Designing an antibody Fv against TsaE

The starting design was an antibody Fv modelled against the tRNA threonylcarbamoyladenosine biosynthesis protein TsaE, on a surface made mostly of loops. All structures and binding outcomes here were predicted by computation, not measured.

Target sequence: MKIYTYSEEETKILGKIIGEFIKSEGIKVVALYGEMGAGKTVLTKGIASAFGIDEKNIASSSFVIISHYPEHNFYHIDLYRIENITKEDMDLWDYFESGVCVIEWAEKLSELPEKTLKITIDLASENSRIFNLEF

Starting design: VH: QVQLVQSGAEVKKPGASVKVSCKASGYTFTGSSMNWMRQAPGQGLEWMGWIDNSSNIKKYADKFQGRVTFTLDTSISTAYMELSRLRSDDTAVYYCARLDFELEVIDYWGQGTLVTVSS VL: DVVMTQSPLSLPVTLGQPASISCRSSQSVVNKNGNTMLHWYLQKPGQSPQLLIYKVSNRFSGVPDRFSGSGSGTDFTLKISRVEAEDVGVYYCMQQGTSEFTFGQGTKLEIK

Modelled complex:
Amino acid sequence: MKIYTYSEEETKILGKIIGEFIKSEGIKVVALYGEMGAGKTVLTKGIASAFGIDEKNIASSSFVIISHYPEHNFYHIDLYRIENITKEDMDLWDYFESGVCVIEWAEKLSELPEKTLKITIDLASENSRIFNLEF
Amino acid sequence: QVQLVQSGAEVKKPGASVKVSCKASGYTFTGSSMNWMRQAPGQGLEWMGWIDNSSNIKKYADKFQGRVTFTLDTSISTAYMELSRLRSDDTAVYYCARLDFELEVIDYWGQGTLVTVSS
Amino acid sequence: DVVMTQSPLSLPVTLGQPASISCRSSQSVVNKNGNTMLHWYLQKPGQSPQLLIYKVSNRFSGVPDRFSGSGSGTDFTLKISRVEAEDVGVYYCMQQGTSEFTFGQGTKLEIK
């Protein structure tokens, strides 16, 4: 299923809709794919807002890998800096079982749970994005 | 004030291992990563890798992959670097240094630990 | 790996005169947020390295304003407007824009 957005604000709204969807369906893992600057963090802010997390609390630092939001048992995982790391070096399965995980740069992982919402983000133009959702 | 205090100098034989400690104080330990560098006598600086003090996730520089191990004891704000199967060309001063997640830079360094590998 | 090339490797300077150190990266060192992750360190004799300039041009806390950084693309420069005796040591550029962090070879600054 393909969805188009034409601004960051629309991408945040889409993120909130996705966040409400994963809550209603009991989906715990959202895997985000896309190039640098595609809008993965903007979408993550939208998803997090469905859980009552203020978007300003979603870190964009290139060095933060895992952020935990304990009141909602929500994890933001950013694998940007991770290369040549296997499942054994990084025990992500514990996180997948304990809370809702939104994973940026999911290309870095070889394995994901079967109940994973996969979202590929492509640029359509400078201000527009294409979201391909696979479940 | 940020302070990184490393363990004392070590003399090792080839084939042995060494474990260097780095005790941190004056900041929130889990808001940073610990980076390890080394400097052979009269040579430049060489990055060995990092450990994320919150997640325990590690990245080893390719040159050291398979010989170096980073560990943490967060209860005492201490990071450890262990280098195995030592060779004479591992003789160097080893440094720990903090990477602050907010500033996004390696800003403060330990005093260094001289490791001498000789037969 | 990103190769960081410094020039010159040895820099004798007359006290009170300006100094300039060049650093070139073999590829882009821009991170996912658009920040250029190029930093400068000074290692004074017998001391640990200390941060001078981060992200090209930002002076770290306590660094005198005679130090300035500039650059764009893959070409970067550290300048000292008036060299003082305490500036003696080895200067390193360093990049954090890729998964493997790399240092330049170092530039030894000394008073002639």
């Amino acid at each position: 299923m393909k969805i188009y957005t034409y601004s960051e604000e629309e991408t945040k709204i889409l993120g909130k809709i996705i966040g409400e969807f994963i809550k209603s369906e009991g989906i715990k893992v959202v895997a985000l794919y896309g190039e640098m600057g595609a809008g993965k963090t903007v979408l993550t802010k939208g998803i997090a807002s469905a859980f009552g997390i203020d978007e300003k609390n979603i870190a964009s630092s290139s060095f933060v890998i895992i952020s935990h939001y304990p009141e909602h048992n929500f994890y933001h995982i950013d694998l940007y800096r991770i290369e040549n790391i296997t499942k054994e070096d990084m025990d992500l399965w514990d996180y997948f079982e304990s809370g809702v995980c939104v994973i940026e740069w999911a290309e870095k992982l070889s394995e994901l749970p079967e109940k994973t919402l996969k979202i590929t983000i492509d640029l359509a133009s400078e201000n527009s994005r294409i979201f391909n959702l696979e479940f | 004030q940020v302070q990184l205090v490393q363990s004392g100098a070590e003399v090792k034989k080839p084939g042995a291992s060494v474990k260097v400690s780095c005790k941190a104080s004056g900041y929130t330990f889990t808001g940073s990563s610990m980076n390890w560098m080394r400097q052979a006598p009269g040579q430049g600086l060489e990055w060995m890798g990092w450990i994320d003090n919150s997640s325990n996730i590690k990245k080893y520089a390719d040159k050291f992959q398979g010989r170096v191990t980073f560990t943490l004891d967060t209860s005492i704000s201490t990071a450890y670097m262990e280098l195995s199967r030592l060779r004479s060309d591992d003789t160097a001063v080893y440094y720990c240094a903090r990477l602050d997640f907010e500033l996004e830079v390696i800003d403060y360094w330990g005093q260094g630990t001289l490791v001498t590998v000789s037969s | 790996d990103v190769v960081m090339t410094q020039s010159p490797l040895s820099l004798p300077v007359t006290l009170g005169q300006p100094a300039s150190i060049s650093c070139r990266s073999s590829q882009s060192v821009v991170n996912k947020n658009g920040n250029t992750m190029l930093h400068w360190y000074l290692q004074k004799p017998g001391q640990s390295p200390q941060l001078l300039i981060y992200k090209v041009s930002n002076r770290f806390s306590g660094v005198p304003d005679r130090f300035s950084g500039s650059g764009s693309g893959t070409d970067f420069t550290l300048k000292i407007s008036r060299v003082e005796a305490e500036d003696v040591g080895v200067y390193y550029c360093m990049q954090q824009g890729t998964s493997e962090f790399t240092f330049g070879q170092g530039t030894k600054l000394e008073i002639k």

The prefixes H: and L: mark the binder's heavy and light chains, and unprefixed residues belong to the target. Numbering is sequential along each chain.

H:Leu99, H:Phe101, H:Glu104, L:Met37 and L:Phe101 gathered around the target's Phe63. CDR-H2 lay against a hydrophobic patch that included Ile65, Ile66 and Ile82, while CDR-L1 reached Ser62, Asp78 and Tyr80. Each mutant was built on and compared with the current lead, initially this design.

The first mutant was H:I57T + L:F101N. H:Ile57 in CDR-H2 had rested against Ile65, Ile66 and Met90, and L:Phe101 in CDR-L3 against Phe63. The pair was predicted to bind worse and was dropped. The complex could not be modelled reliably. Putting polar groups against hydrophobic surfaces was a plausible cost, though neither mutation could be blamed alone.

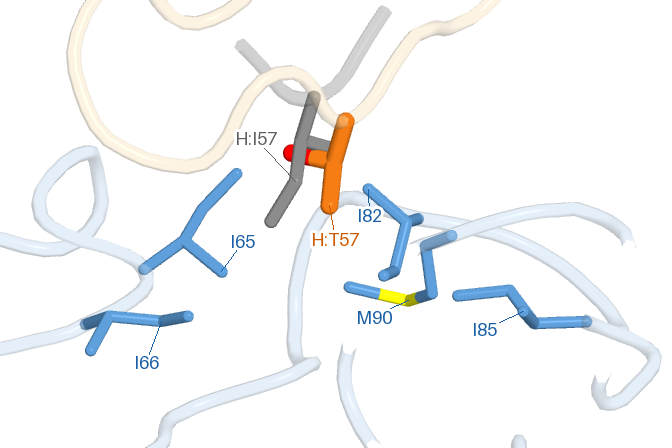
H:I57T near Ile65, Ile66 and Met90, with the old side chain gray, the new one orange and target residues blue. Dashes in these pictures mark polar contacts in a single prediction; some don't hold up in repeat predictions, and the text doesn't count them.

L:N31D changed a CDR-L1 asparagine that hydrogen-bonded to Ser62. It came out far ahead in the prediction and became the current lead. The aspartate kept that bond and added contact with Tyr80, although H:Glu104 lost its bond to the Ser62 side chain. A carboxylate of nearly the same shape may have been a better acceptor for the serine, and its charge may have suited nearby Arg81.

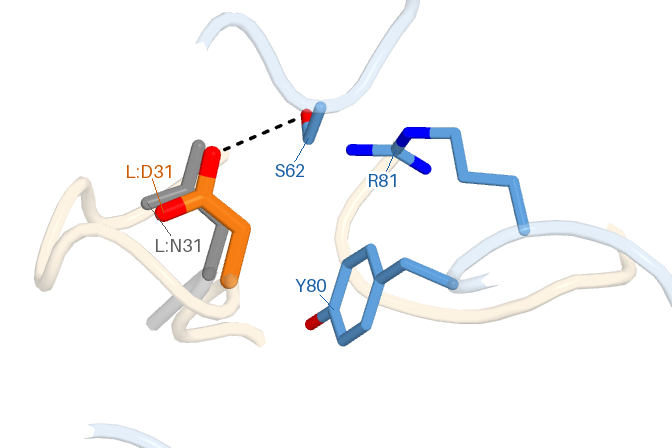
L:N31D with Ser62, Tyr80 and Arg81.

H:K58E reversed the charge of a CDR-H2 residue that only grazed Asp89. The mutant was about level by the score, so lysine stayed. The glutamate made no lasting target contact, suggesting that charge mattered little at this edge.

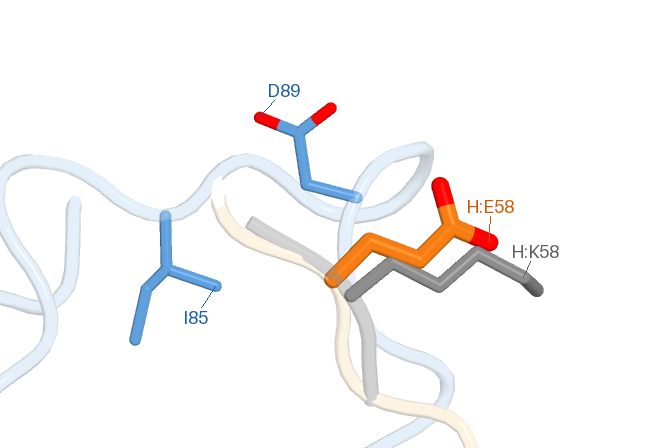
H:K58E with Ile85 and Asp89.

L:F101Y added a hydroxyl to the ring that lay against Phe63. This mutant was inferior by the score and was set aside. The tyrosine only brushed Phe63, and L:Asp31 traded its Ser62 bond for a salt bridge with Arg81. The site perhaps had no room for the extra polar group.

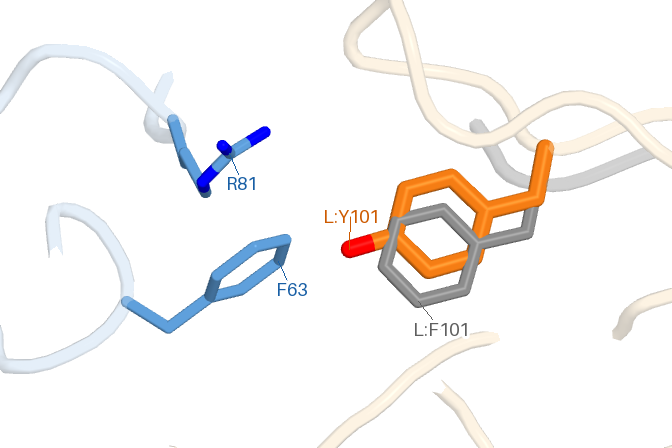
L:F101Y with Phe63 and Arg81.

H:W50M + H:L99I replaced a CDR-H2 tryptophan touching Ile65 and Ile82 and a CDR-H3 leucine touching Phe63. It was predicted to bind far worse, and neither mutation was kept. The isoleucine still met Phe63, but the methionine left Ile65 and Ile82 and only skimmed Phe63. Losing the broad indole surface was the likelier cause, although the mutations were not tested separately.

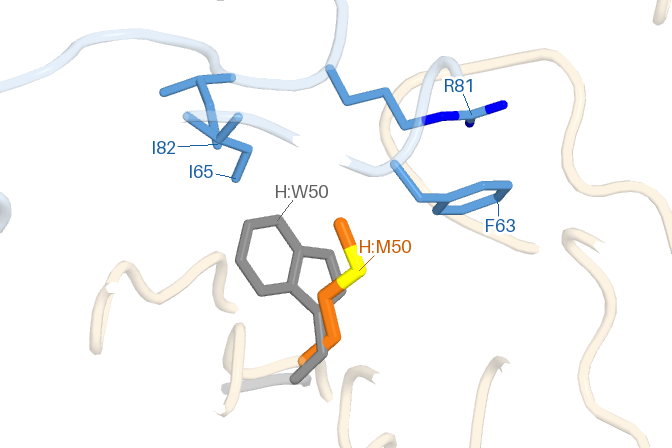
H:W50M with Phe63, Ile65, Arg81 and Ile82.

L:K32N altered a CDR-L1 lysine that lay along Met36, Ser62 and Tyr80, formed a salt bridge with Asp78 and made a backbone hydrogen bond to Tyr80. The mutant came out behind in the prediction. Asparagine retained only the packing with Met36 and Tyr80. L:Asp31 and H:Glu104 lost their bonds to Ser62, while L:Asp31 paired with Arg81 and L:Gly97 gained a backbone bond to Tyr80. A short, neutral side chain apparently could not replace the reach and charge of lysine, which was retained.

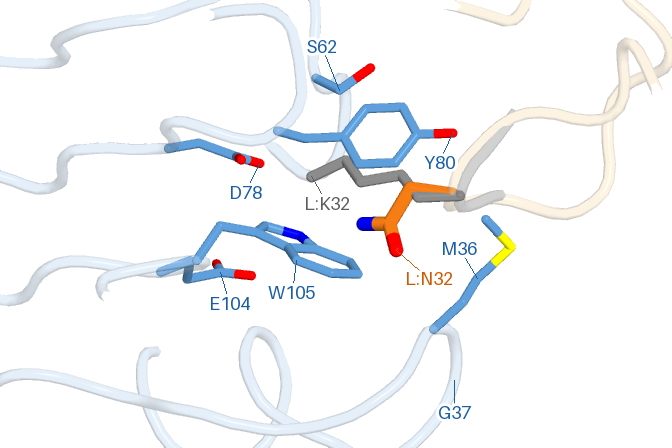
L:K32N with Met36, Ser62, Asp78 and Tyr80.

In L:D31Y + L:G97Y, tyrosines replaced the aspartate that engaged Ser62 and Tyr80 and a CDR-L3 glycine in faint contact with Tyr80 and Arg81. By the score it was far inferior, and it was discarded. L:Tyr31 touched Met36, Ser62 and Tyr80 without the serine hydrogen bond, and L:Tyr97 made backbone bonds to Tyr80 and Arg81. L:Lys32 gained bonds to Thr41 and the target's Glu104 but lost its Ser62 contact and Tyr80 bond, and H:Glu104 lost its Ser62 bond. Bulk at either position may have distorted this polar network.

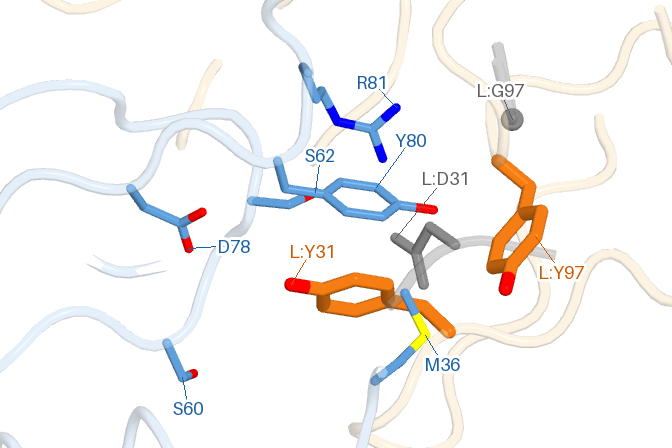
L:D31Y + L:G97Y with Met36, Ser62, Tyr80 and Arg81.

H:E104T shortened the CDR-H3 glutamate that hydrogen-bonded to Ser61 and the Ser62 backbone and leaned on Phe63. The prediction put it far behind the current lead, and gave no dependable placement on the target. Threonine was probably too short, and lacked the carboxylate, to make those bonds.

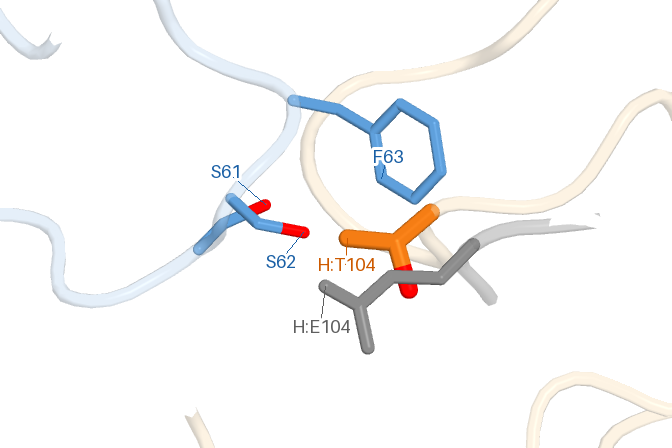
H:E104T with Ser61, Ser62 and Phe63.

L:F101L exchanged the ring beside Phe63 for an aliphatic side chain. It was predicted to bind worse, so phenylalanine remained. Leucine found no consistent contact, and L:Asp31 and H:Glu104 lost their Ser62 bonds, although L:Asn33 gained packing with Ser60 and L:Thr98 a backbone bond to Arg81. Together with the tyrosine result, this suggested that the shape of phenylalanine mattered beyond its hydrophobicity.

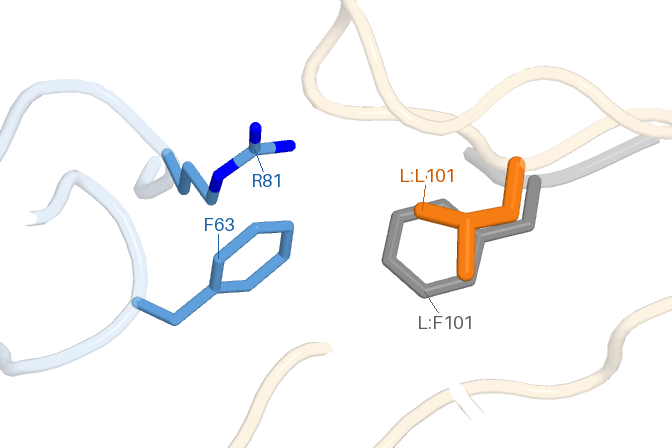
L:F101L with Phe63 and Arg81.

H:S54N changed a CDR-H2 serine that had no stable contact with the target. The mutant was superior by the score and became the current lead, with L:N31D still in place. Asparagine hydrogen-bonded to the Ile66 backbone, and H:Asp52 settled against Ile65. The longer side chain probably spanned a gap that serine could not.

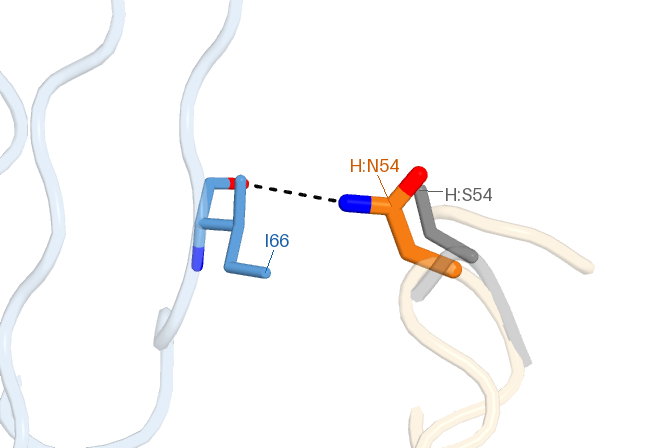
H:S54N with Ile66.

H:I57V trimmed an isoleucine that, in the current lead, contacted Ile65. It came out behind in the prediction and was not kept. Valine met Ile82 and Met90 instead, and H:Trp50 also gained contact with Ile82, but H:Asp52 left Ile65 and H:Phe101 lost its backbone bond to Ser61. Covering Ile65 seemed to need the length of isoleucine, a reading that also fitted the earlier threonine.

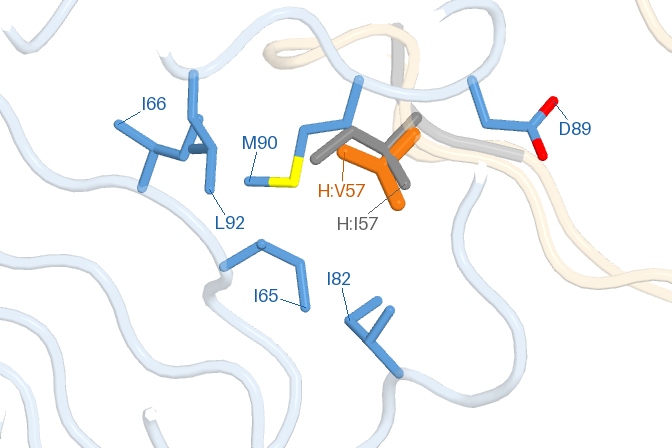
H:I57V with Ile65, Ile66, Ile82 and Met90.

L:G97V placed a branched side chain where glycine had scarcely reached Tyr80. This mutant was predicted to bind worse, and glycine stayed. Valine made a backbone bond to Arg81 and H:Trp50 gained contact with Ile82, but L:Phe101 came away from Phe63. As may have happened with tyrosine here, added bulk perhaps displaced neighbouring residues.

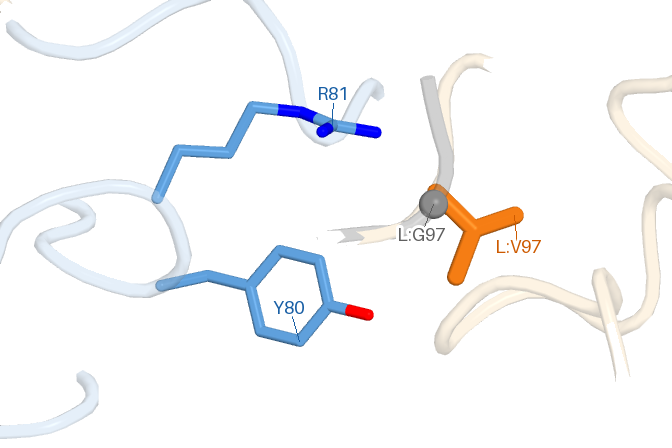
L:G97V with Tyr80 and Arg81.

H:S55T + L:Q96T changed a CDR-H2 serine resting on Ile66 and a CDR-L3 glutamine that touched Phe63 and made a backbone bond to Arg81. The pair came out ahead in the prediction and became the current lead. H:Thr55 stayed on Ile66, while L:Thr96 kept the Arg81 bond and gave up Phe63. The contacts did not explain the gain, and neither mutation could be credited alone.

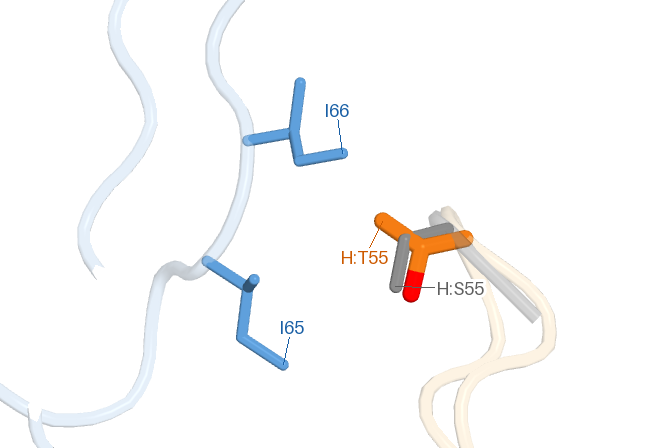
H:S55T with Ile65 and Ile66.

H:E104F put an aromatic ring in place of the glutamate that bonded to Ser61 and the Ser62 backbone and lay against Ser61 and Phe63. It was far inferior by the score and was dropped. Its position on the target was too uncertain to interpret. Like threonine, phenylalanine lacked the carboxylate that this serine loop appeared to favor.

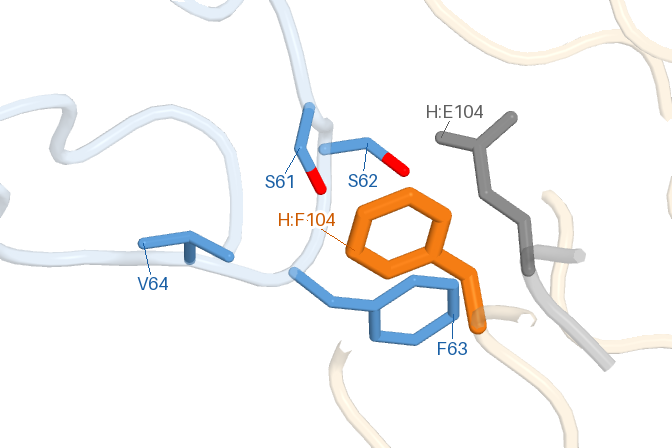
H:E104F with Ser61, Ser62, Phe63 and Val64.

L:K32Y replaced the lysine that paired with Asp78 and contacted Met36, Ser62 and Tyr80. The mutant was predicted to bind worse, leaving the current lead unchanged. Tyrosine kept the packing, reached Trp105 and hydrogen-bonded to Asp78 and the Ser60 backbone. As with asparagine, however, the salt bridge vanished, along with the Ser62 bonds from L:Asp31 and H:Glu104. Those losses probably outweighed the wider contact.

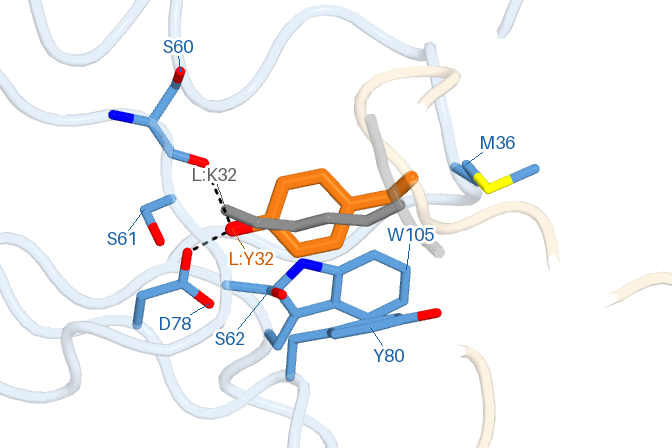
L:K32Y with Met36, Ser60, Ser62, Asp78, Tyr80 and Trp105.

The best design overall carried H:S54N + H:S55T + L:N31D + L:Q96T. It was predicted to bind far better than the start, and its interface was modelled with confidence.

Final design: VH: QVQLVQSGAEVKKPGASVKVSCKASGYTFTGSSMNWMRQAPGQGLEWMGWIDNNTNIKKYADKFQGRVTFTLDTSISTAYMELSRLRSDDTAVYYCARLDFELEVIDYWGQGTLVTVSS VL: DVVMTQSPLSLPVTLGQPASISCRSSQSVVDKNGNTMLHWYLQKPGQSPQLLIYKVSNRFSGVPDRFSGSGSGTDFTLKISRVEAEDVGVYYCMQTGTSEFTFGQGTKLEIK

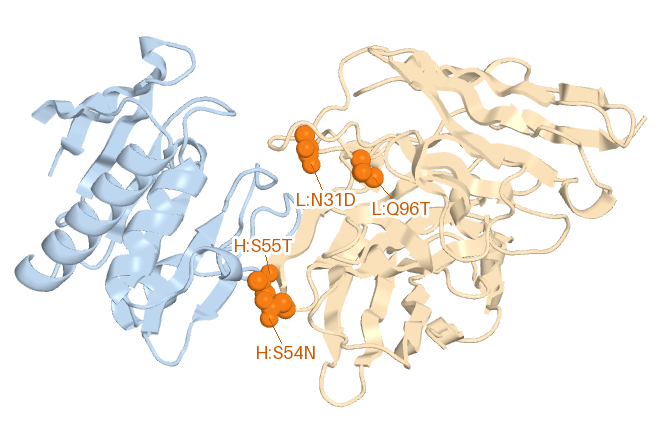
The final complex, with the target pale blue, the binder pale orange and side chains that differ from the start as orange spheres.

On the polar side of this site, the predictions favored closely fitted charged residues: glutamate at H:104 for Ser61 and the Ser62 backbone, aspartate at L:31 for Ser62, and lysine at L:32 for Asp78. Around Phe63, the favored design kept the hydrophobic H:Leu99, H:Phe101 and L:Met37. Phenylalanine was also preferred at L:101, although it was not among the final model's steady contacts.

At the isoleucine patch, the predictions favored isoleucine at H:57 and, on evidence from paired mutations, tryptophan at H:50 and threonine at H:55, the latter together with L:Thr96. Asparagine was preferred at H:54, though its bond to Ile66 did not persist in the final model. The changes to avoid were removing the charge at H:104 or L:32, shrinking the hydrophobic side chains of CDR-H2, and adding bulk at L:97. New contacts generally did not pay in the predictions when they disturbed the hold on the loop from Ser61 to Phe63.